# Fitting a nanobody to an HNH endonuclease

How can a binder cover exposed hydrophobic side chains while also satisfying the polar backbone that runs between them? That is the problem posed by this site on an HNH endonuclease from Hyphomicrobiales, a surface of strands, loops and helical turns.

Target sequence (possibly one domain of the protein): MTQSLDEILEILREAINTRKQVTGMSNNYYREFCPHVLGRKGNAWHVHVWQFAGESERGGIPDWRCYDLANLYQLKLRDGDWQRGHTKGLGSQTCVKIIDTVVAPEFAAVIRSY

Starting nanobody: QVQLVESGGGLVQAGGSLRLSCAASGRTDSILFTGWFRQAPGKEREFVAVVTGGNGATDYAHSVKGRFTISRDNAKNTVYLQMNSLKPEDTAVYYCAVLVTFNPDLRFDYWGQGTQVTVSS

Predicted starting complex, target first:
């Protein structure tokens, strides 16, 4: 099953907006993840995700990942607990520079001023 | 770099309405979140409302939910806070702020100068 860029974008937007899990392939590894920030870095589309299951050549699951949409395929939405991921160790993020869609993780409960 | 200018503050009677504006300039397409915060005299600054960049999802502090509405006009790079049913306890300096770099504490990067809102009985 071949997904166009537009189809991949709509899946990721829906997952972010409705807090659904996504399953699929990135660079021939199976991934299960919760996308958080979708957008562009230069002319390329990227998504910053919390990968909580599946495989990774670089090891370490669960962890934050930056996927290039050109390497994503066989994406499916899945109902299940949406995982916020850890805020620990997350510094300056360069995965996405021009924002398309970002998850709104219940700001009233977690926002700190200053 | 993002610069922020608030406007629309003033004096209003209880039960009244005001609309605050936050005009942004600079790298506005990189904004993850735009938020409103407020600080009353002698109190800590507190969260009021937030809207996400791109998709426009919103959230509110419990104390203002149902009375305040945050919205965005992308053509003007401006975020608004519509404040209805104002109460004397809403009296504060209101600040807009943006987050452009995701961080574990959701600490906002750029802040406006603030605009005074005073609600009289």
């Amino acid at each position: 099953m071949t997904q166009s860029l537009d189809e991949i974008l709509e899946i990721l937007r829906e997952a972010i907006n409705t807090r659904k899990q996504v399953t699929g392939m990135s660079n021939n590894y199976y991934r299960e993840f919760c996308p958080h920030v979708l957008g562009r870095k230069g002319n390329a589309w990227h998504v910053h995700v919390w990968q909580f299951a599946g495989e990774s050549e670089r090891g370490g699951i669960p962890d934050w990942r930056c996927y290039d949409l050109a390497n994503l395929y066989q994406l499916k939405l899945r109902d299940g607990d949406w995982q916020r991921g850890h805020t620990k160790g997350l510094g300056s993020q360069t995965c996405v520079k021009i924002i398309d869609t970002v998850v709104a993780p219940e700001f009233a409960a977690v926002i700190r001023s200053y | 770099q993002v610069q922020l200018v608030e406007s629309g503050g003033g004096l209003v009677q209880a039960g009244g309405s005001l609309r605050l504006s936050c005009a942004a300039s600079g790298r506005t397409d990189s904004i993850l979140f735009t938020g409103w915060f407020r600080q009353a005299p002698g109190k800590e600054r507190e969260f009021v409302a937030v809207v996400t960049g791109g998709n426009g999802a919103t959230d509110y502090a419990h104390s203002v939910k149902g009375r305040f509405t945050i919205s965005r006009d992308n053509a003007k790079n401006t975020v608004y806070l519509q404040m209805n049913s104002l109460k004397p306890e809403d009296t504060a300096v209101y600040y807009c702020a943006v987050l452009v770099t995701f961080n574990p504490d959701l600490r906002f990067d750029y802040w406006g100068q603030g605009t005074q809102v005073t609600v009289s009985s």

Numbering is sequential along each chain, rather than by an antibody scheme, and CDR1, CDR2 and CDR3 are the nanobody's binding loops. Edits are always to the binder, and each variant is made from the running best, initially the starting design. All structures and binding effects here are computed, and none has been tested by experiment.

## The CDR2 edge and the CDR3 loop

Asn55 in CDR2 hydrogen-bonds to target Asn17 and the backbone of Val102, and rests on Thr101. Pro104 in CDR3 lies against target Thr87 and Leu90. Briefly, what do Asn55→Ser and Pro104→Glu do to binding?

Result: They are predicted to impair it greatly, and no reliable bound structure emerges. Serine may be too short for those hydrogen bonds, while glutamate replaces a rigid ring with a flexible charge.

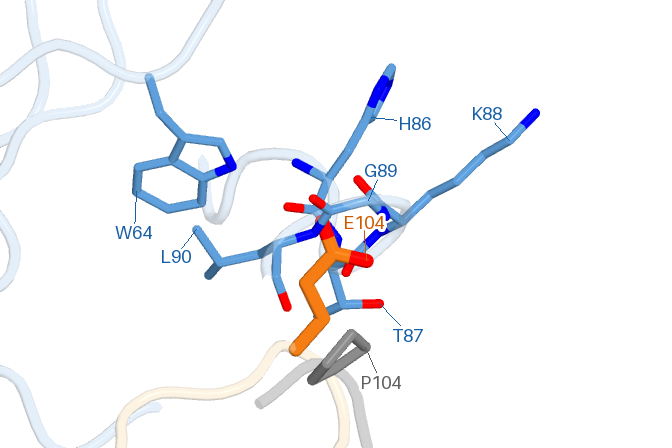
Pro104→Glu is overlaid on the earlier pose near target Trp64, Thr87 and Leu90, with the old side chain gray, the new one orange and the target blue. In every panel, a dashed line is a polar contact in that particular model; the description keeps to bonds found in a majority of the models.

Phe33 in CDR1 contacts target Val102, and Phe108 in CDR3 grazes target Ile111. After Phe33→Ser and Phe108→Leu, is the variant a worse binder than the running best, or not?

Result: It is predicted to be far worse, with its placement uncertain. Losing hydrophobic bulk is a plausible cause, though the two edits cannot be separated.

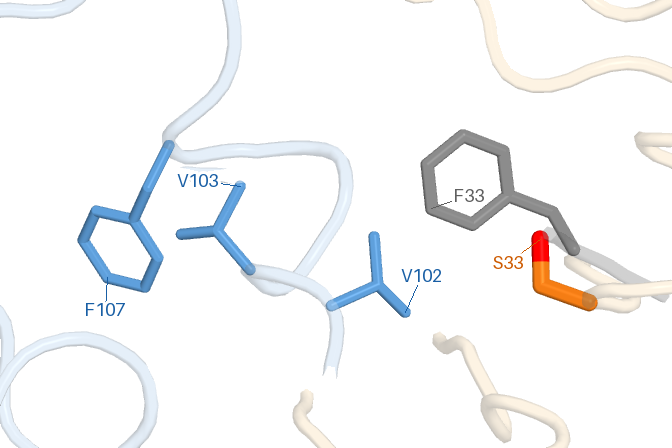
Phe33→Ser is shown with target Val102, Val103 and Phe107.

Ala57 in CDR2 sits on target Ala104, while Asp105 in CDR3 just reaches target Arg112. After Ala57→Gly and Asp105→Arg, does the nanobody bind more or less avidly?

Result: Less avidly, the prediction suggests, and the pose is unresolved. Glycine gives up a packing methyl group, and aspartate may suit its positively charged neighbor better than arginine does.

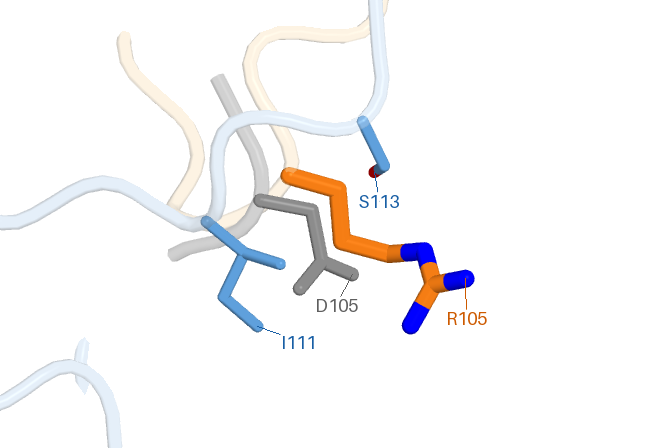
Asp105→Arg is shown with target Ile111 and Ser113.

Gly53 in CDR2 skims target Ile99 and Val102. What would you expect from Gly53→Val together with Asp105→Thr, again changing the residue beside target Arg112?

Result: Expect much weaker binding. No dependable complex is modeled, but valine may crowd a tight turn, and threonine removes the negative charge.

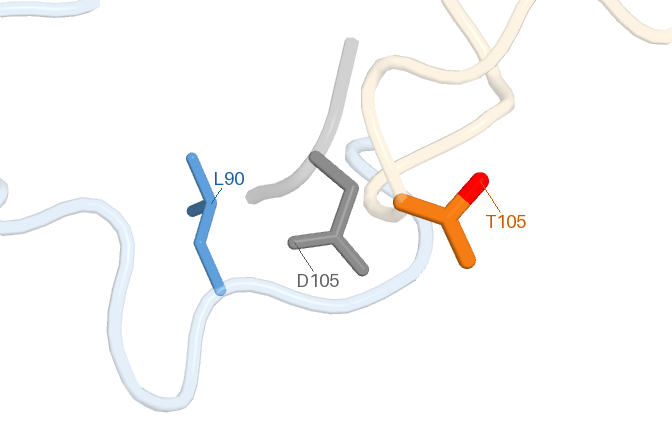
Asp105→Thr is overlaid on the earlier pose near target Leu90.

## Along the strand at target Ile99 and the neighboring helical turn

In CDR1, Asp29 shares a backbone hydrogen bond with target Ile99, and Ser30 bonds to the backbone of target Lys97. How does a variant with Asp29→Asn and Ser30→Gly compare with the running best in affinity?

Result: It is predicted to outperform it, and becomes the running best. Both hydrogen bonds give way to light touches along the same strand. In CDR3, Phe102 gains target His36 while Thr101 leaves target Ser92. These contacts do not readily explain the gain, although the loops may be settling differently.

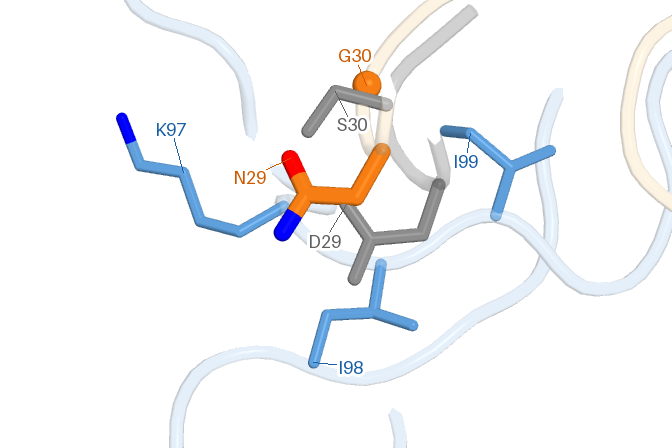
Asp29→Asn and Ser30→Gly are shown with target Lys97, Ile98 and Ile99.

Asn55 still bonds to target Asn17 and Val102, and Leu106 in CDR3 nestles among target Pro105, Phe107, Val110 and Ile111. Which binds more strongly, the running best or a variant with Asn55→Phe and Leu106→Phe?

Result: The running best, by a wide predicted margin. The variant finds no convincing pose. Like serine, phenylalanine probably cannot replace the hydrogen bonds of Asn55, so this says little about position 106.

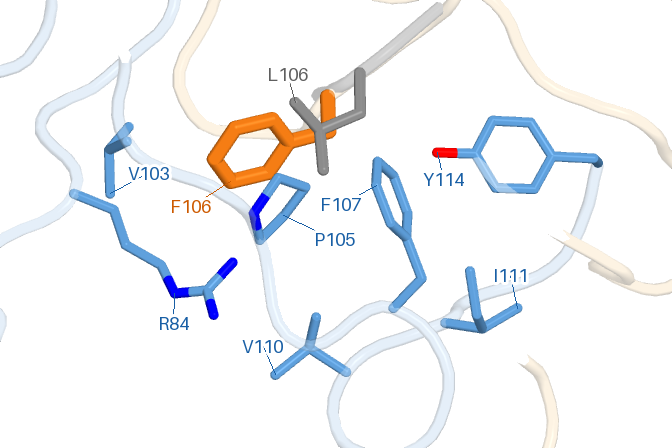
Leu106→Phe is shown with target Pro105, Phe107, Val110 and Ile111.

In CDR3, Arg107 brushes target Tyr114 and Phe108 brushes target Ile111. What do Arg107→Val and Phe108→Ala mean for binding?

Result: They impair it in the prediction. Both new residues graze target Arg112, with valine also near Tyr114. Binder Phe33 trades target Phe107 for Ile111, and framework Phe47 loses both, suggesting that trimming CDR3 disturbs packing nearby.

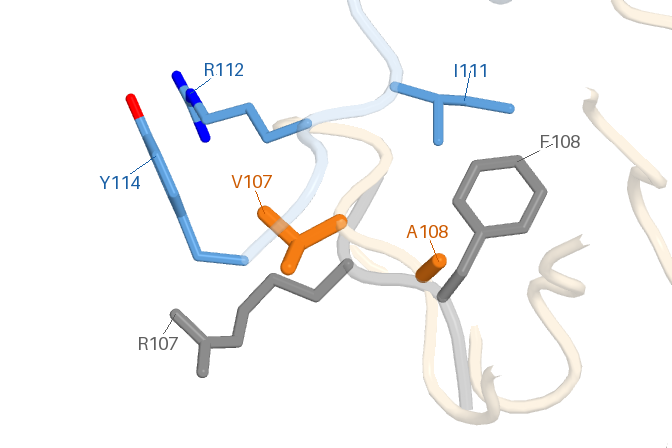
Arg107→Val and Phe108→Ala are shown with target Ile111, Arg112 and Tyr114.

Gly54 in CDR2 lies lightly against target Ile99 and Asp100, and Asp105 now hydrogen-bonds to target Thr87. Do Gly54→Ala and Asp105→Tyr make a worse binder, or not?

Result: Much worse, by prediction, with no settled pose. The turn may need glycine's backbone freedom, and tyrosine may be unable to reproduce aspartate's polar contact.

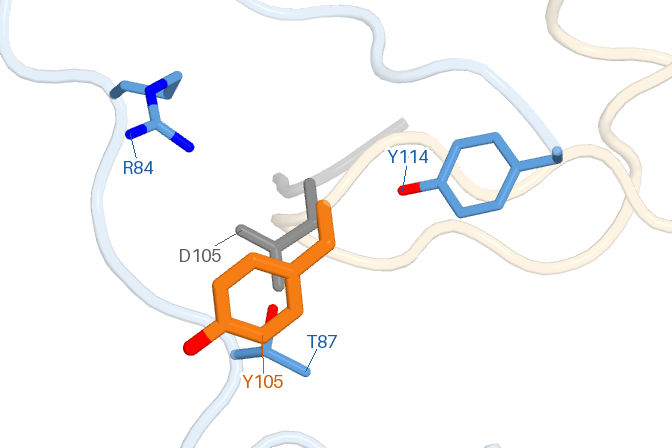
Asp105→Tyr is overlaid on the earlier pose near target Arg84, Thr87 and Tyr114.

Gly30 passes close to target Lys97 and Ile99, while Phe33 covers target Val102 and Phe107. Is binding more or less avid after Gly30→Lys and Phe33→Ser?

Result: Far less avid, the modeling suggests, and the placement is unreliable. Serine at 33 again strips away hydrophobic cover, and lysine could be repelled by target Lys97.

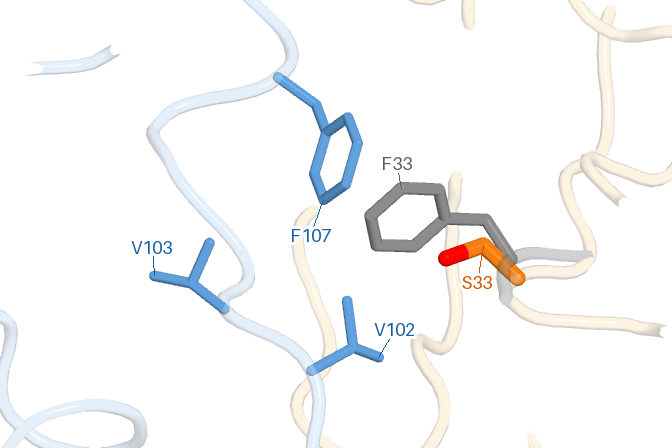
Phe33→Ser is overlaid on the earlier pose near target Val102, Val103 and Phe107.

## Around target Phe107

Asp59 in CDR2 contacts target Phe107 and hydrogen-bonds to its backbone. Pro104 fits against target Trp64, Gly85, His86, Thr87 and Leu90, with a backbone hydrogen bond to Arg84. What would you expect from Asp59→Arg and Pro104→His?

Result: Expect weaker binding. Arginine rests on target Ala104 and forms a salt bridge with Glu106, but approaches the like charge of Arg19. Histidine keeps only target Trp64, Thr87 and Leu90. Binder Phe102 gains target Gln93, but packing on Phe107, Ala108 and Val110 thins elsewhere. The losses apparently outweigh the salt bridge.

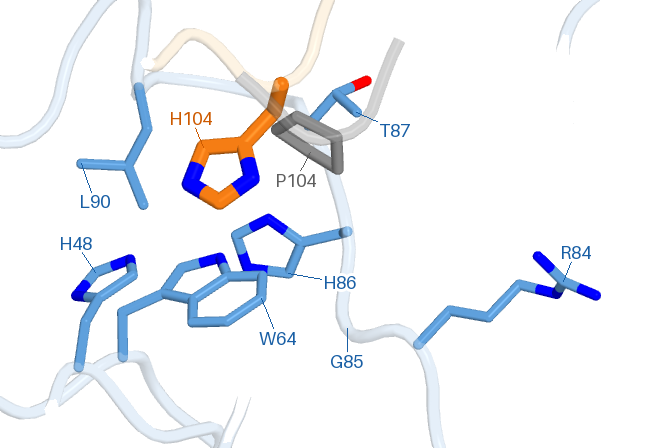
Pro104→His is shown with target Trp64, Arg84, His86, Thr87 and Leu90.

Asp59 remains against target Phe107, whereas binder Thr101 in CDR3 has no lasting target contact. How does affinity with Asp59→Tyr and Thr101→Val compare with that of the running best?

Result: It is predicted to fall far short, without a trustworthy pose. Tyrosine may be too bulky here, or valine may alter the shape of CDR3.

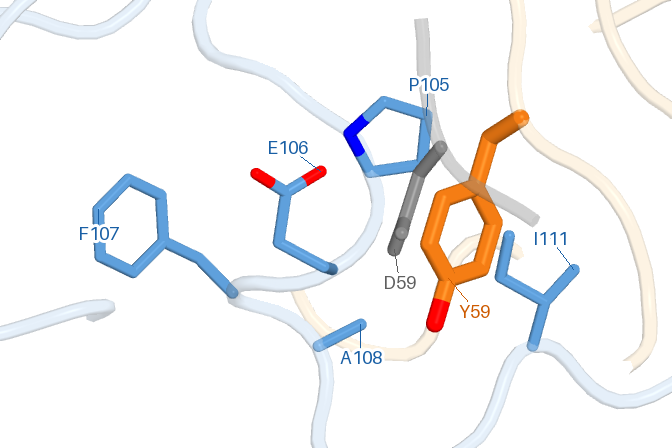
Asp59→Tyr is shown with target Pro105, Glu106, Phe107 and Ala108.

Phe33 covers target Val102 and Phe107, and Leu106 meets target Pro105, Phe107, Val110 and Ile111. Rank Phe33→Met with Leu106→Tyr against the running best: which binds more strongly?

Result: The variant is predicted to be stronger, and both edits carry forward. Methionine keeps target Phe107, and tyrosine keeps all four of leucine's partners. Methionine preserves the hydrophobic character that serine lacked, and tyrosine may fill its space better, but neither edit can be credited alone.

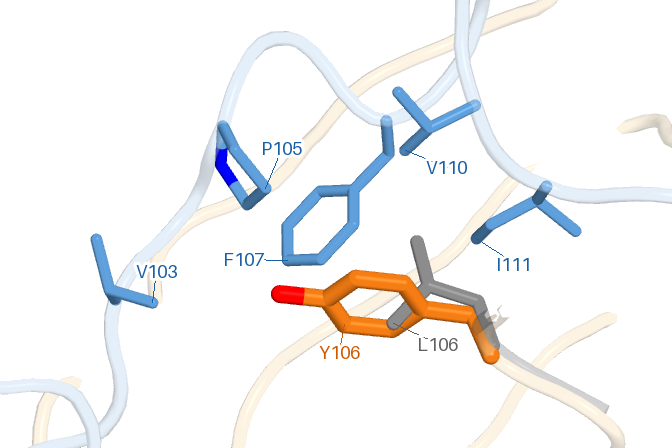
Leu106→Tyr is shown with target Pro105, Phe107, Val110 and Ile111.

## The pocket at target Trp64 and the surface around Val102

Phe102 in CDR3 is surrounded by target His36, Val37, His48, Trp64 and Leu90, and its neighbor Asn103 grazes target Leu90. How do Phe102→Leu and Asn103→His affect binding?

Result: They are predicted to impair it severely, leaving the pose undetermined. Leucine probably fills this aromatic pocket less well than a flat ring, though histidine could also contribute.

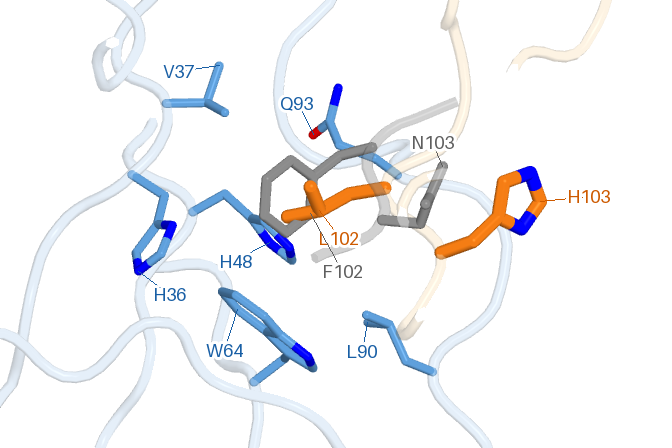
Phe102→Leu and Asn103→His are shown with target His36, His48, Trp64 and Leu90.

Gly53 skims target Ile99, Asp100 and Val102. Phe108 now leans on target Ile111 and makes a backbone hydrogen bond to Tyr114. With Gly53→Ile and Phe108→Tyr, is this a worse binder, or not?

Result: It is predicted to be much worse, with no clear bound arrangement. Isoleucine may crowd the turn as suspected for valine, which obscures any effect of tyrosine's hydroxyl.

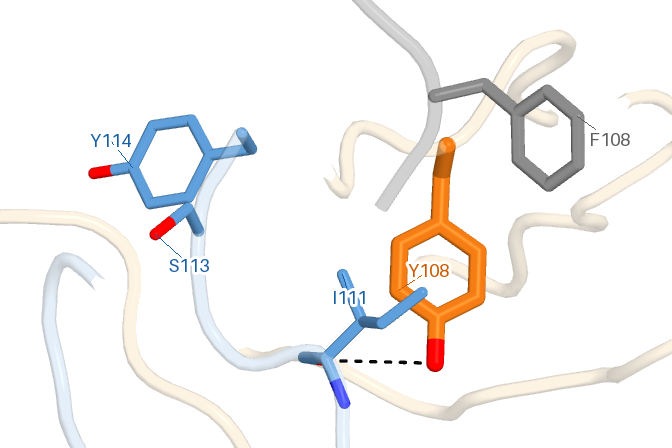
Phe108→Tyr is shown with target Ile111, Ser113 and Tyr114.

Ile31 in CDR1 only just meets target Ile99, which Gly53 also borders. After Ile31→Val and Gly53→Asn, is binding more or less avid?

Result: Far less avid in the prediction, and the pose is doubtful. A polar replacement at 53 accompanies the same outcome as the hydrophobic ones, hinting that space or backbone shape matters most.

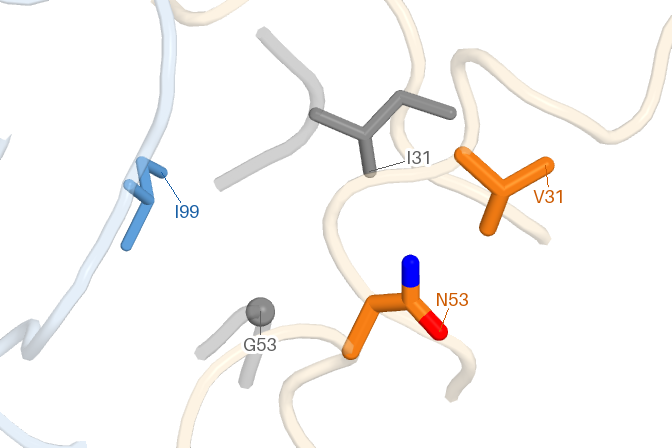
Ile31→Val and Gly53→Asn are shown with target Ile99.

Val50 in CDR2 presses on target Phe107 and Ile111, while Gly54 borders target Ile99 and Asp100. What would you expect from Val50→Gly and Gly54→Ser?

Result: Expect much weaker binding. The model cannot place this variant reliably. Removing valine probably leaves a cavity, and serine may strain the turn.

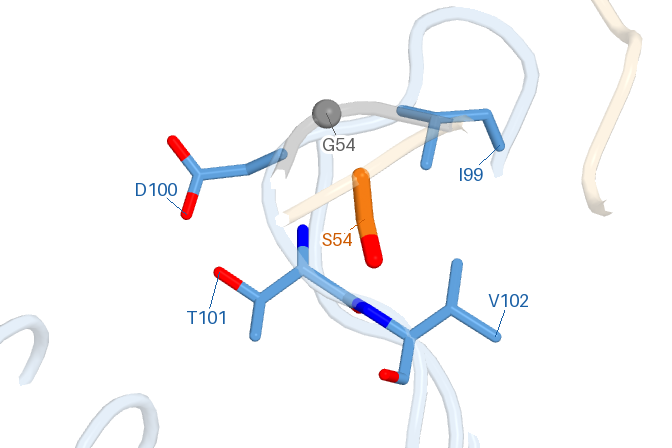
Gly54→Ser is overlaid on the earlier pose near target Ile99, Asp100, Thr101 and Val102.

Gly53 sits by target Ile99, Asp100 and Val102, and Pro104 lies against target Trp64 and the loop from Arg84 to Thr87. How does a variant with Gly53→Leu and Pro104→Gln compare in affinity?

Result: It is predicted to fall far below the running best, with no credible pose. Either the lost glycine or the lost proline ring could account for this.

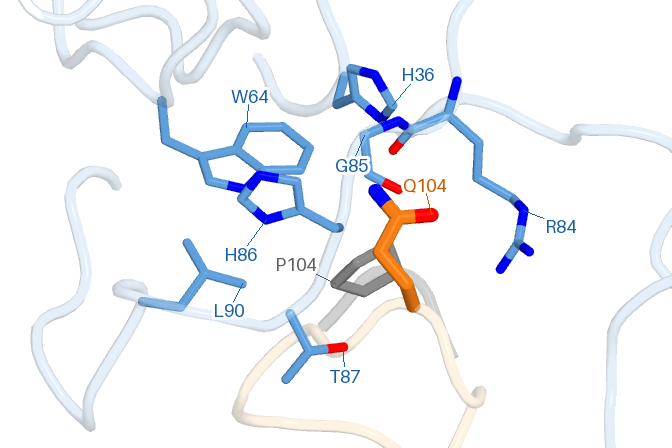
Pro104→Gln is overlaid on the earlier pose near target Trp64, Arg84, His86 and Thr87.

Leu32 in CDR1 contacts target Val37 and Ile99. Asp59 rests on target Phe107 and hydrogen-bonds to the backbone there and at Ala108. Which binds more strongly, the running best or a variant with Leu32→Met and Asp59→Val?

Result: The variant, by prediction, and it becomes the running best. Methionine keeps both partners and adds target Val102, while valine trades the hydrogen bonds for packing on Ala108. Binder Asn29 regains the backbone bond to target Ile99, Tyr106 forms one with target Arg112, and framework Phe37 also reaches Arg112, although binder Arg107 leaves target Tyr114. Longer reach at 32 and a compact, uncharged residue at 59 may together improve the seating.

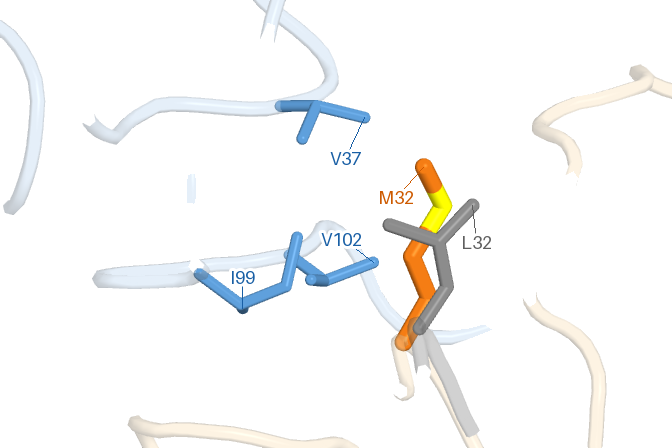
Leu32→Met is shown with target Val37, Ile99 and Val102.

## What this target wants from a binder

The overall best carries Asp29→Asn, Ser30→Gly, Leu32→Met, Phe33→Met, Asp59→Val and Leu106→Tyr. It is predicted to bind far better than the starting design, with moderate confidence in its modeled interface.

Final nanobody: QVQLVESGGGLVQAGGSLRLSCAASGRTNGIMMTGWFRQAPGKEREFVAVVTGGNGATVYAHSVKGRFTISRDNAKNTVYLQMNSLKPEDTAVYYCAVLVTFNPDYRFDYWGQGTQVTVSS

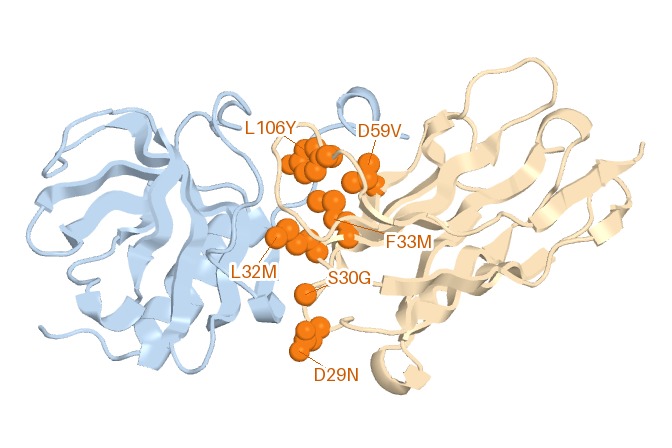
The final complex shows the target in pale blue and the binder in pale orange, with side chains changed from the start as orange spheres.

Because edits came in pairs, preferences at single positions are inferences. The predictions favor an aromatic Phe102 in the pocket at target Trp64, with rigid Pro104 beside it. They favor hydrophobic cover from Met32 over target Val37, Ile99 and Val102, from Met33 near target Pro105, and from compact Val59 on target Ala108. Binder Val50, Tyr106, Phe108 and framework Phe37 and Phe47 surround target Ile111.

The favored polar residues are Asn55, bonding to target Asn17 and the Val102 backbone, and Asp105 in CDR3. Backbone hydrogen bonds from binder Asn29, Pro104 and Tyr106 tie down the edges.

The predictions argue against any side chain at binder positions 53 and 54, serine at 33, long or bulky residues at 59, and shrinking the hydrophobic residues at 50, 102 or 108.